The target is a DUF3299 domain-containing protein from Planctomycetota, possibly a single domain of it. The site, approached here by a nanobody, is made of several loops and the strands beside them.

Target sequence: MVESPVEAPVAEAPAETPPSRLSDQTFDDIKFDIEPDAPFDRSMLTDKVRELDGERIRIRGYILPTAQQRGIKRFVLVRDNQECCFGPGAALYDCILVTMQEGETAEFSVRPVAVEGEFAIDEFVGPDGTTLAIYRLTGEAVE

Starting nanobody: EVQLVESGGGVVQPGGSLRLSCVASRIGYKLNVVAWYRQTPGNQRDWLATITYGGRTNYADSVKGRFTVSRDNAKNTVYLQMNSLRPEDTALYYCRDIINDYWGQGTLVTVSS

Co-folded model of the target and the binder:
């Protein structure tokens, strides 16, 4: 007869939270000082950026074009629709790798969108060992 | 489904040049950060060069100075210009979109007398 004591208590809360408690941010809020083409080091991040790690935010940008127009589960959000990001150097803070949470998707738009979700500092390292991106967002909604 | 497609491989003499191309199989798919690799039988794929969407490049030491990666975003194409080819450059060459993790099936380059 057993059984099953309650499992691990840790059901991290589902990603469902009230939207009105989001922290509004811009790409200017997540900049930091770094020389052109310099390799990334975490000590370069501002206190503001470090405090956003793990927090729910809303941020506006452009979806980098892909083949998909609807049902997009992963995309890159960029500061400017005419530039691409990915390090090294200052390009690191001008893009966010977005993955939509389970059950949610985005539609492509040529206009800026607002993405809401959990922000994280998480390095994406390329095959040459260069950090290419440092920001991720688990997308809860795209407006 | 997206698959990358390499082309431009062939047989060349040592000291020769080839230009490889990498495109996406699906119309409308935009290549992101693209890397070139090569593989000889029985070995892992070796990284050669990376180009970001904005055009920044990096190279493995073994090809630096001889190979140049470039892109034309209007044509959604990435190139690998290979100069001063040597017999040890003989391999199957692959491109990969490393942001979305799509690969091509490879194009064969043979450098021999």
């Amino acid at each position: 007869m057993v059984e099953s004591p309650v499992e691990a208590p840790v059901a991290e809360a589902p990603a469902e939270t009230p939207p009105s408690r989001l922290s509004d941010q811009t790409f200017d809020d997540i900049k930091f000082d770094i020389e052109p083409d310099a390799p990334f080091d975490r000590s370069m991040l501002t206190d503001k950026v470090r405090e956003l790690d793990g927090e729910r935010i809303r941020i506006r940008g452009y979806i980098l074009p892909t083949a998909q127009q609807r049902g997009i589960k992963r995309f890159v959000l960029v500061r400017d629709n005419q530039e691409c990001c990915f390090g090294p150097g200052a390009a690191l803070y001008d893009c966010i790798l977005v993955t939509m949470q389970e059950g949610e998707t985005a539609e492509f738009s040529v206009r800026p969108v607002a993405v809401e979700g959990e922000f994280a500092i998480d390095e994406f390292v390329g095959p040459d060992g260069t950090t290419l991106a440092i920001y991720r967002l688990t997308g809860e909604a795209v407006e | 489904e997206v698959q990358l497609v390499e082309s431009g491989g062939g047989v060349v003499q040592p000291g020769g040049s080839l230009r490889l191309s990498c495109v996406a199989s699906r119309i409308g798919y935009k290549l992101n950060v693209v890397a070139w690799y090569r593989q000889t039988p029985g070995n892992q794929r070796d990284w050669l060069a990376t180009i970001t969407y904005g055009g920044r490049t990096n190279y493995a030491d073994s090809v630096k100075g001889r190979f140049t990666v470039s892109r034309d975003n209007a044509k959604n194409t990435v190139y690998l210009q290979m100069n001063s080819l040597r017999p040890e450059d003989t391999a199957l060459y692959y491109c990969r979109d490393i942001i979305n993790d799509y690969w091509g099936q490879g194009t064969l380059v043979t450098v021999s007398s």

All structures and outcomes here are computed predictions about the interface, not measurements. Substitutions are always in the nanobody.

Is modelled binding preserved on changing tyrosine 53 and asparagine 100 to arginine, where the originals graze target Cys84 and Arg74 respectively? No, predicted binding falls below the starting design's. The nanobody shifts, with Arg53 finding no steady partner and Arg100 hydrogen-bonding to target Arg74's backbone. Bringing like charges together may offset that bond.

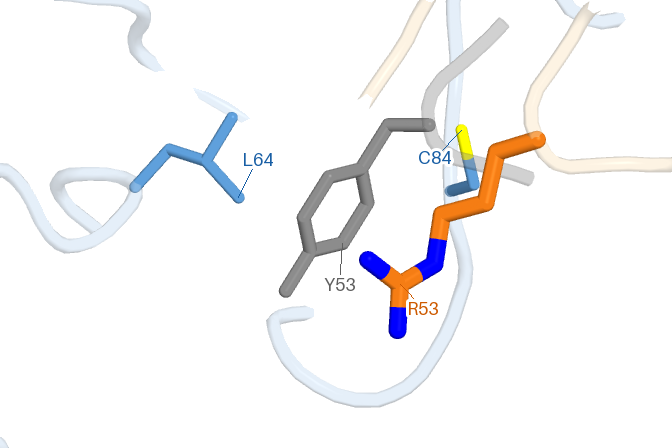
Tyrosine 53 (gray) to arginine (orange), with target Leu64 and Cys84 (blue). In every panel, a dashed line is a polar contact in that particular model; the text goes by what most predictions agree on, which may be fewer bonds.

How would lysine 30 to leucine, valine 33 to tyrosine and asparagine 58 to glutamine change the interaction? Lys30 has no steady partner, Val33 rests against target Phe86, and Asn58 hydrogen-bonds to target Asp128. The prediction is a much weaker interaction, with no reliable placement of the nanobody. Tyrosine may be too bulky beside Phe86.

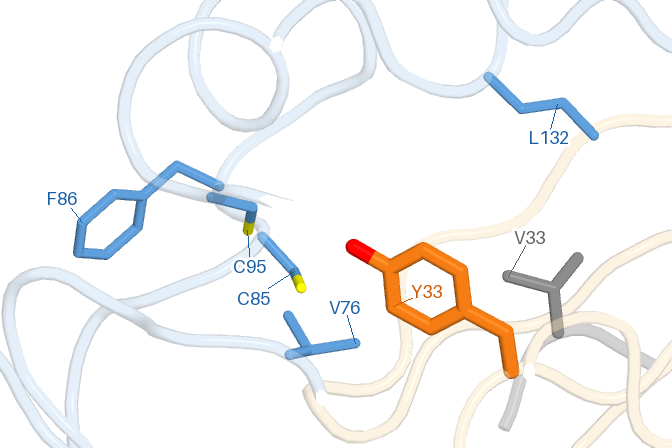
Valine 33 to tyrosine, with target Val76, Phe86 and Leu132.

Is the nanobody predicted to bind better or worse after asparagine 32 to proline and asparagine 100 to glycine? Asn32, in CDR1, brushes target Leu64 and Phe86; Asn100, in CDR3, brushes target Arg74. Better, as modelled, making this the running best. Pro32 settles against both hydrophobic residues, which plausibly suit its nonpolar ring, while Gly100 makes no steady contact. Nanobody Tyr53 and Gly54 also engage Phe86.

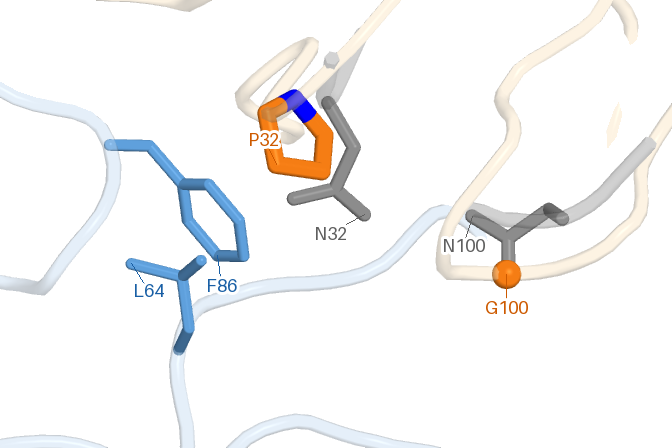
Asparagine 32 to proline and asparagine 100 to glycine, with target Leu64 and Phe86.

Is computed binding preserved with leucine 31 to isoleucine, valine 33 to leucine and aspartate 101 to leucine? Leu31 lacks a steady partner, Val33 meets target Phe86 and Leu132, and Asp101 skims target Arg74. Predicted binding improves, and this variant becomes the running best. In a shifted pose, Ile31 reaches target Thr66 and Ala67, Leu33 keeps both partners, and Leu101 lies against Arg74. Broader nonpolar contact is the likely benefit.

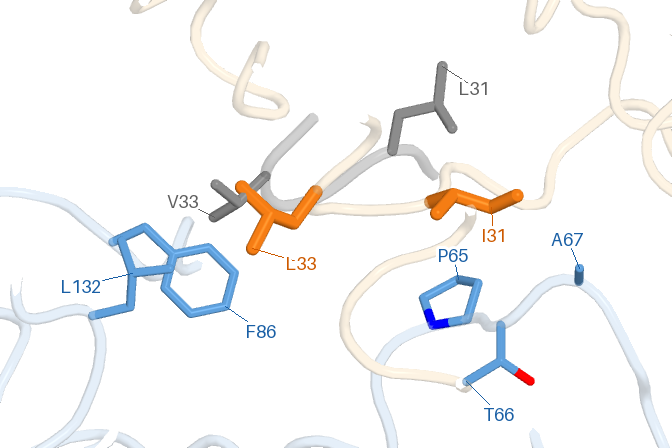
Valine 33 to leucine and leucine 31 to isoleucine, with target Thr66, Ala67, Phe86 and Leu132.

What would arginine 26 to threonine and leucine 33 to proline do? Arg26 grazes target Gln69, while Leu33 contacts target Phe86 and Leu132. They would greatly weaken predicted binding. Thr26 reaches target Ala67, but the nanobody moves and Pro33 loses both partners, perhaps because proline lacks reach and constrains the backbone.

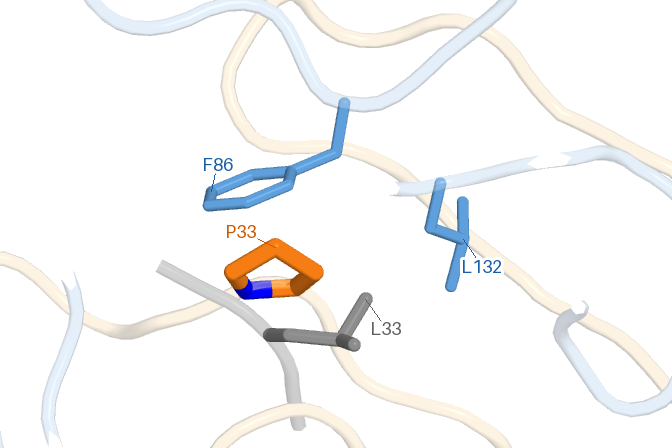
Leucine 33 to proline, with target Phe86 and Leu132.

Is modelled binding better or worse after proline 32 to alanine and glycine 100 to serine? Pro32 sits against target Leu64 and Phe86; Gly100 skims target Thr66 and Arg74. Much worse, by prediction. Ala32 keeps only Leu64, Ser100 brushes Arg74, and nanobody Ile99 loses target Leu97. Alanine may be too small to span both of proline's partners.

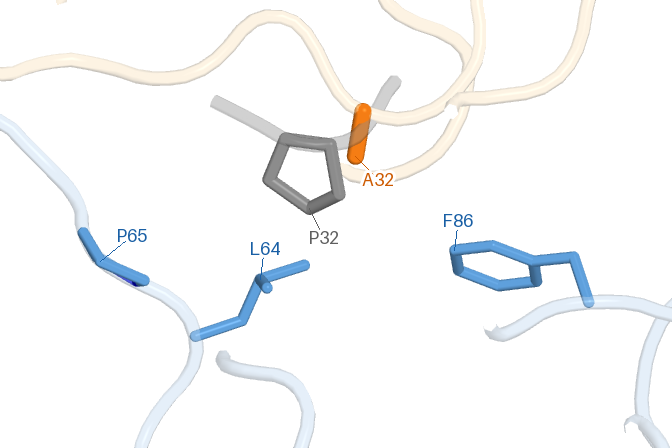
Proline 32 to alanine, with target Leu64, Pro65 and Phe86.

Is predicted binding preserved with proline 32 and arginine 56 both changed to asparagine? Pro32 contacts target Leu64 and Phe86, and Arg56 hydrogen-bonds to Phe86's backbone. No, computed binding drops sharply, and the pose is uncertain. Returning a polar amide to a hydrophobic patch may contribute.

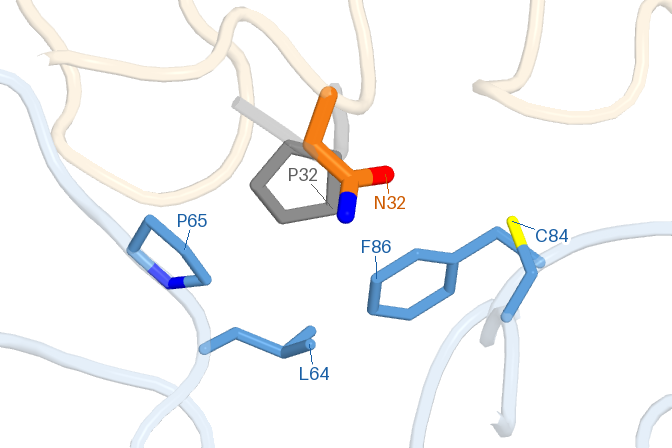
Proline 32 to asparagine, with target Leu64 and Phe86.

How would glycine 100 to asparagine and tyrosine 102 to tryptophan affect the interaction? In CDR3, Gly100 grazes target Thr66 and Arg74, while Tyr102 touches target Ala67 and hydrogen-bonds to Gln68. They are expected to weaken it greatly. The pose changes, Asn100 has no steady partner, and Trp102 keeps only Ala67. The larger side chains may fit poorly along this loop.

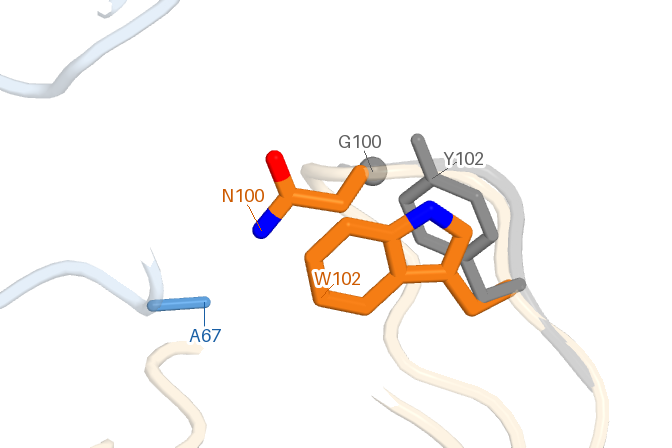
Tyrosine 102 to tryptophan and glycine 100 to asparagine, superimposed, with target Ala67.

Is the nanobody expected to hold the target more or less tightly after isoleucine 31 to phenylalanine and leucine 33 to serine? Ile31 meets target Thr66 and Ala67, and Leu33 meets target Phe86 and Leu132. Far less tightly, as modelled, with no dependable pose. Phenylalanine may crowd the target loop, while small, polar serine offers little hydrophobic surface.

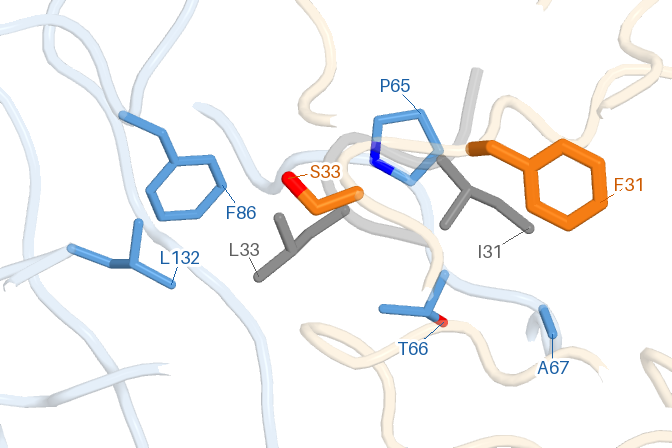
Leucine 33 to serine and isoleucine 31 to phenylalanine, overlaid on the earlier pose, with target Thr66, Ala67, Phe86 and Leu132.

Is modelled binding preserved with tyrosine 29 to phenylalanine, arginine 56 to threonine and isoleucine 99 to arginine? Tyr29 contacts target Pro65, Gln69 and Phe108, and Arg56 bonds to target Phe86's backbone. Ile99 makes a backbone hydrogen bond with target Arg74 and nestles among Phe75, Val76, Phe86, Leu97 and Phe124. No, predicted binding is greatly reduced, without a trustworthy pose. Burying a charge in that hydrophobic pocket is a likely cause.

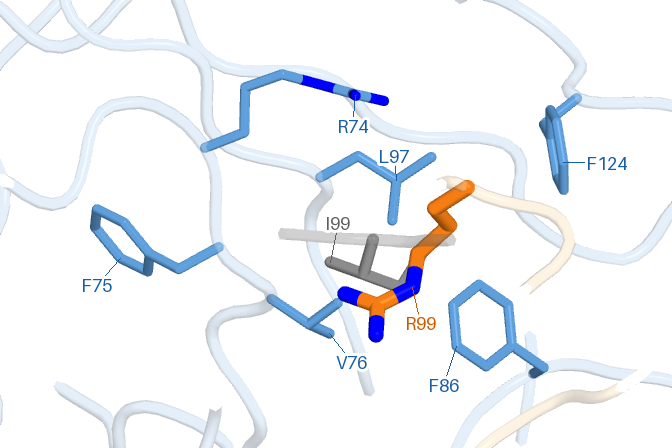
Isoleucine 99 to arginine, with target Phe75, Val76, Phe86, Leu97 and Phe124.

How would tyrosine 29 to asparagine, isoleucine 31 to methionine and glycine 100 to alanine change things? On the target, Tyr29 contacts Pro65, Gln69 and Phe108, Ile31 meets Thr66 and Ala67, and Gly100 skims Thr66 and Arg74. Modelled binding weakens greatly. Asn29 moves to Thr66 and Ala67, Met31 disengages, Ala100 brushes Arg74, and nanobody Pro32 loses target Phe86. CDR1 seems less well seated.

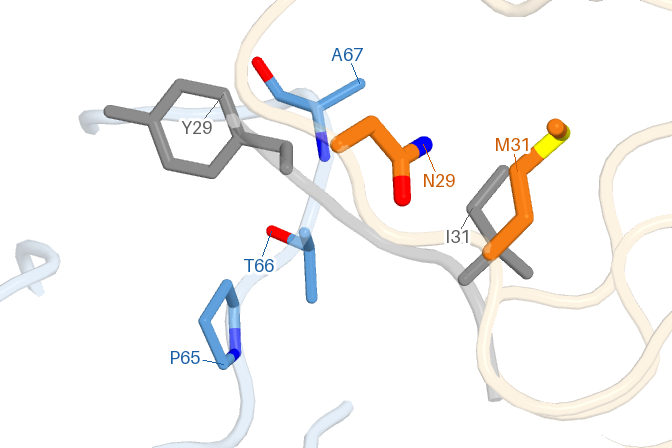
Tyrosine 29 to asparagine and isoleucine 31 to methionine, superimposed, with target Pro65, Thr66 and Ala67.

Would computed binding be better or worse after proline 32 to tyrosine and tyrosine 53 to alanine? Pro32 touches target Leu64 and Phe86; Tyr53 now has no steady partner. It is predicted to be much worse. Tyr32 keeps Leu64 and hydrogen-bonds to target Pro65's backbone but misses Phe86, while Ala53 grazes target Cys85. The larger ring may drive the accompanying shift in pose.

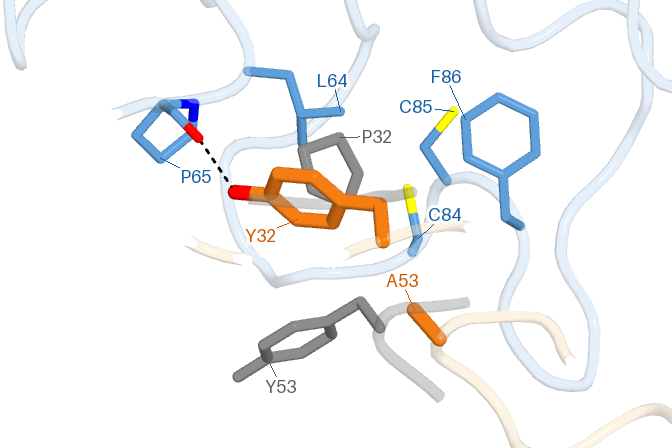
Proline 32 to tyrosine and tyrosine 53 to alanine, with target Leu64, Pro65, Cys85 and Phe86.

Is modelled binding preserved on changing arginine 56 and asparagine 58 to threonine? These CDR2 residues hydrogen-bond to target Phe86's backbone and Asp128 respectively. It is predicted to improve, so this becomes the running best. Thr58 keeps the Asp128 bond, Thr56 only brushes target Gly87 and Pro88, and nanobody Tyr102 gains target Thr66. These contacts do not clearly explain the gain.

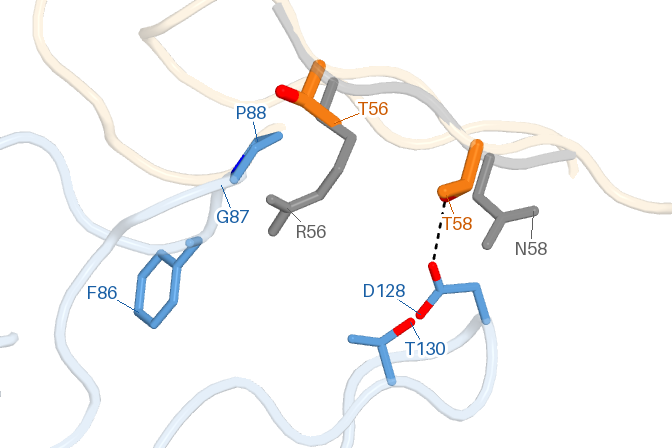
Asparagine 58 and arginine 56 to threonine, with target Phe86, Gly87, Pro88 and Asp128.

What would isoleucine 31 to tyrosine, leucine 101 to asparagine and tyrosine 102 to phenylalanine do? On the target, Ile31 touches Thr66 and Ala67, Leu101 touches Arg74, and Tyr102 spans Thr66 to Gln68. They would sharply weaken computed binding. Tyr31 and Asn101 disengage, Phe102 loses Thr66, and nanobody Ile98 and Ile99 lose their backbone bonds to Arg74, suggesting that CDR3 loosens.

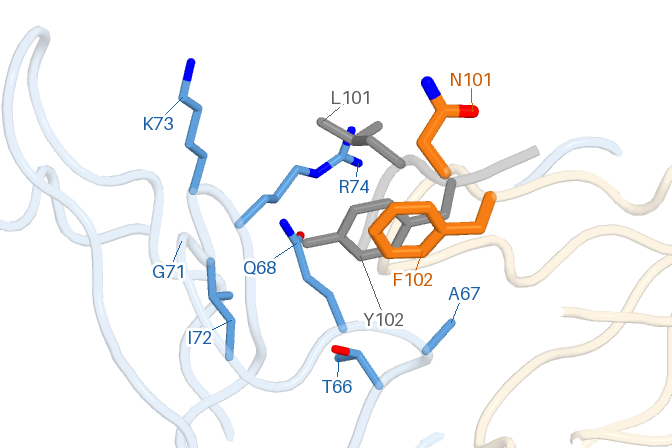
Tyrosine 102 to phenylalanine and leucine 101 to asparagine, with target Thr66, Ala67, Gln68 and Arg74.

Is binding expected to be better or worse after threonine 50 to glutamate and isoleucine 99 to aspartate? Thr50 grazes target Pro127, and Ile99 occupies the hydrophobic pocket. Far worse, by prediction, with no reliable placement. Aspartate probably pays heavily to shed water there, and Glu50 might repel target Asp128.

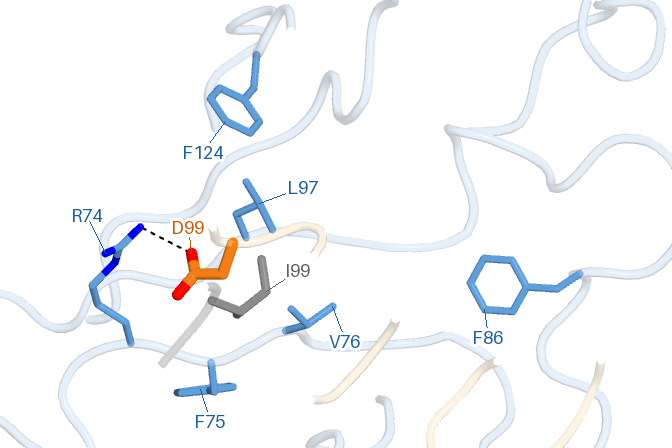
Isoleucine 99 to aspartate, with target Phe75, Val76, Phe86, Leu97 and Phe124.

Is predicted binding preserved with lysine 30 to arginine, proline 32 to leucine and threonine 56 to serine? On the target, Lys30 meets Pro65, Pro32 meets Leu64 and Phe86, and Thr56 skims Gly87 and Pro88. No, modelled binding falls steeply. Arg30 moves to target Thr66, Leu32 trades Phe86 for Thr66, Ser56 grazes Pro88, and nanobody Ile31 loses both partners. The shifted pose apparently suits CDR1 less well.

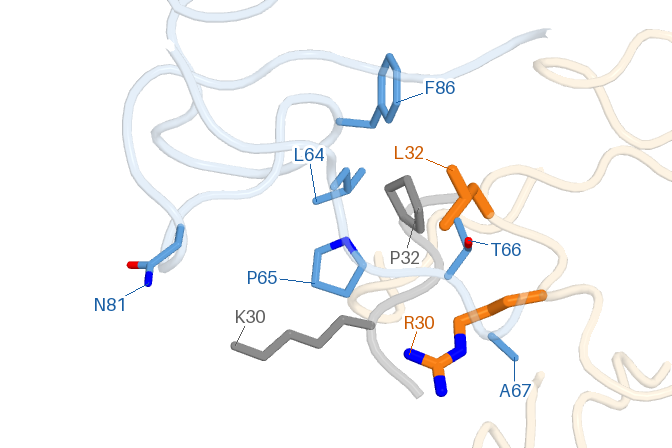
Proline 32 to leucine and lysine 30 to arginine, with target Leu64, Pro65, Thr66 and Phe86.

The overall best carries Ile31, Pro32, Leu33, Thr56, Thr58, Gly100 and Leu101, and is predicted to bind far better than the start.

Final nanobody: EVQLVESGGGVVQPGGSLRLSCVASRIGYKIPLVAWYRQTPGNQRDWLATITYGGTTTYADSVKGRFTVSRDNAKNTVYLQMNSLRPEDTALYYCRDIIGLYWGQGTLVTVSS

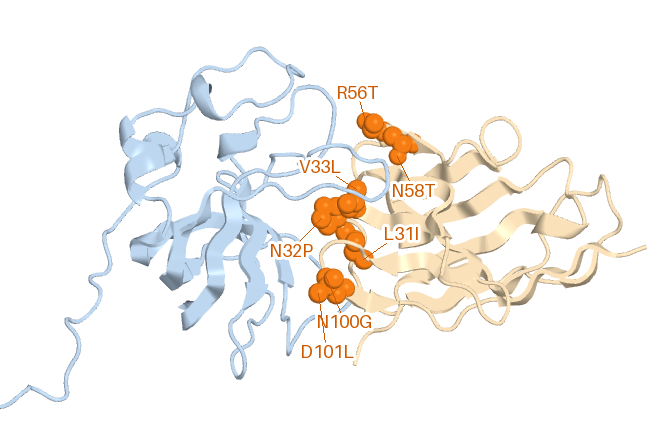
The final complex, with the target pale blue, the nanobody pale orange and substituted side chains as orange spheres.

What does this target want from a binder? The predictions favor nonpolar side chains around target Phe86: the nanobody's Ile99 in the pocket, Pro32 against target Leu64, and Leu33 against target Leu132. They also favor Ile31 and Tyr102 along target Thr66 and Ala67, glycine at nanobody position 100, and Leu101 plus CDR3 backbone hydrogen bonds at target Arg74. Nanobody Trp47 covers target Pro127, while Thr58 offers target Asp128 a polar partner.

They disfavor charge at nanobody position 99, replacing Pro32, aromatic or longer side chains at 31, and serine, proline or tyrosine at 33. Because every variant combines substitutions, each single-position preference remains an inference.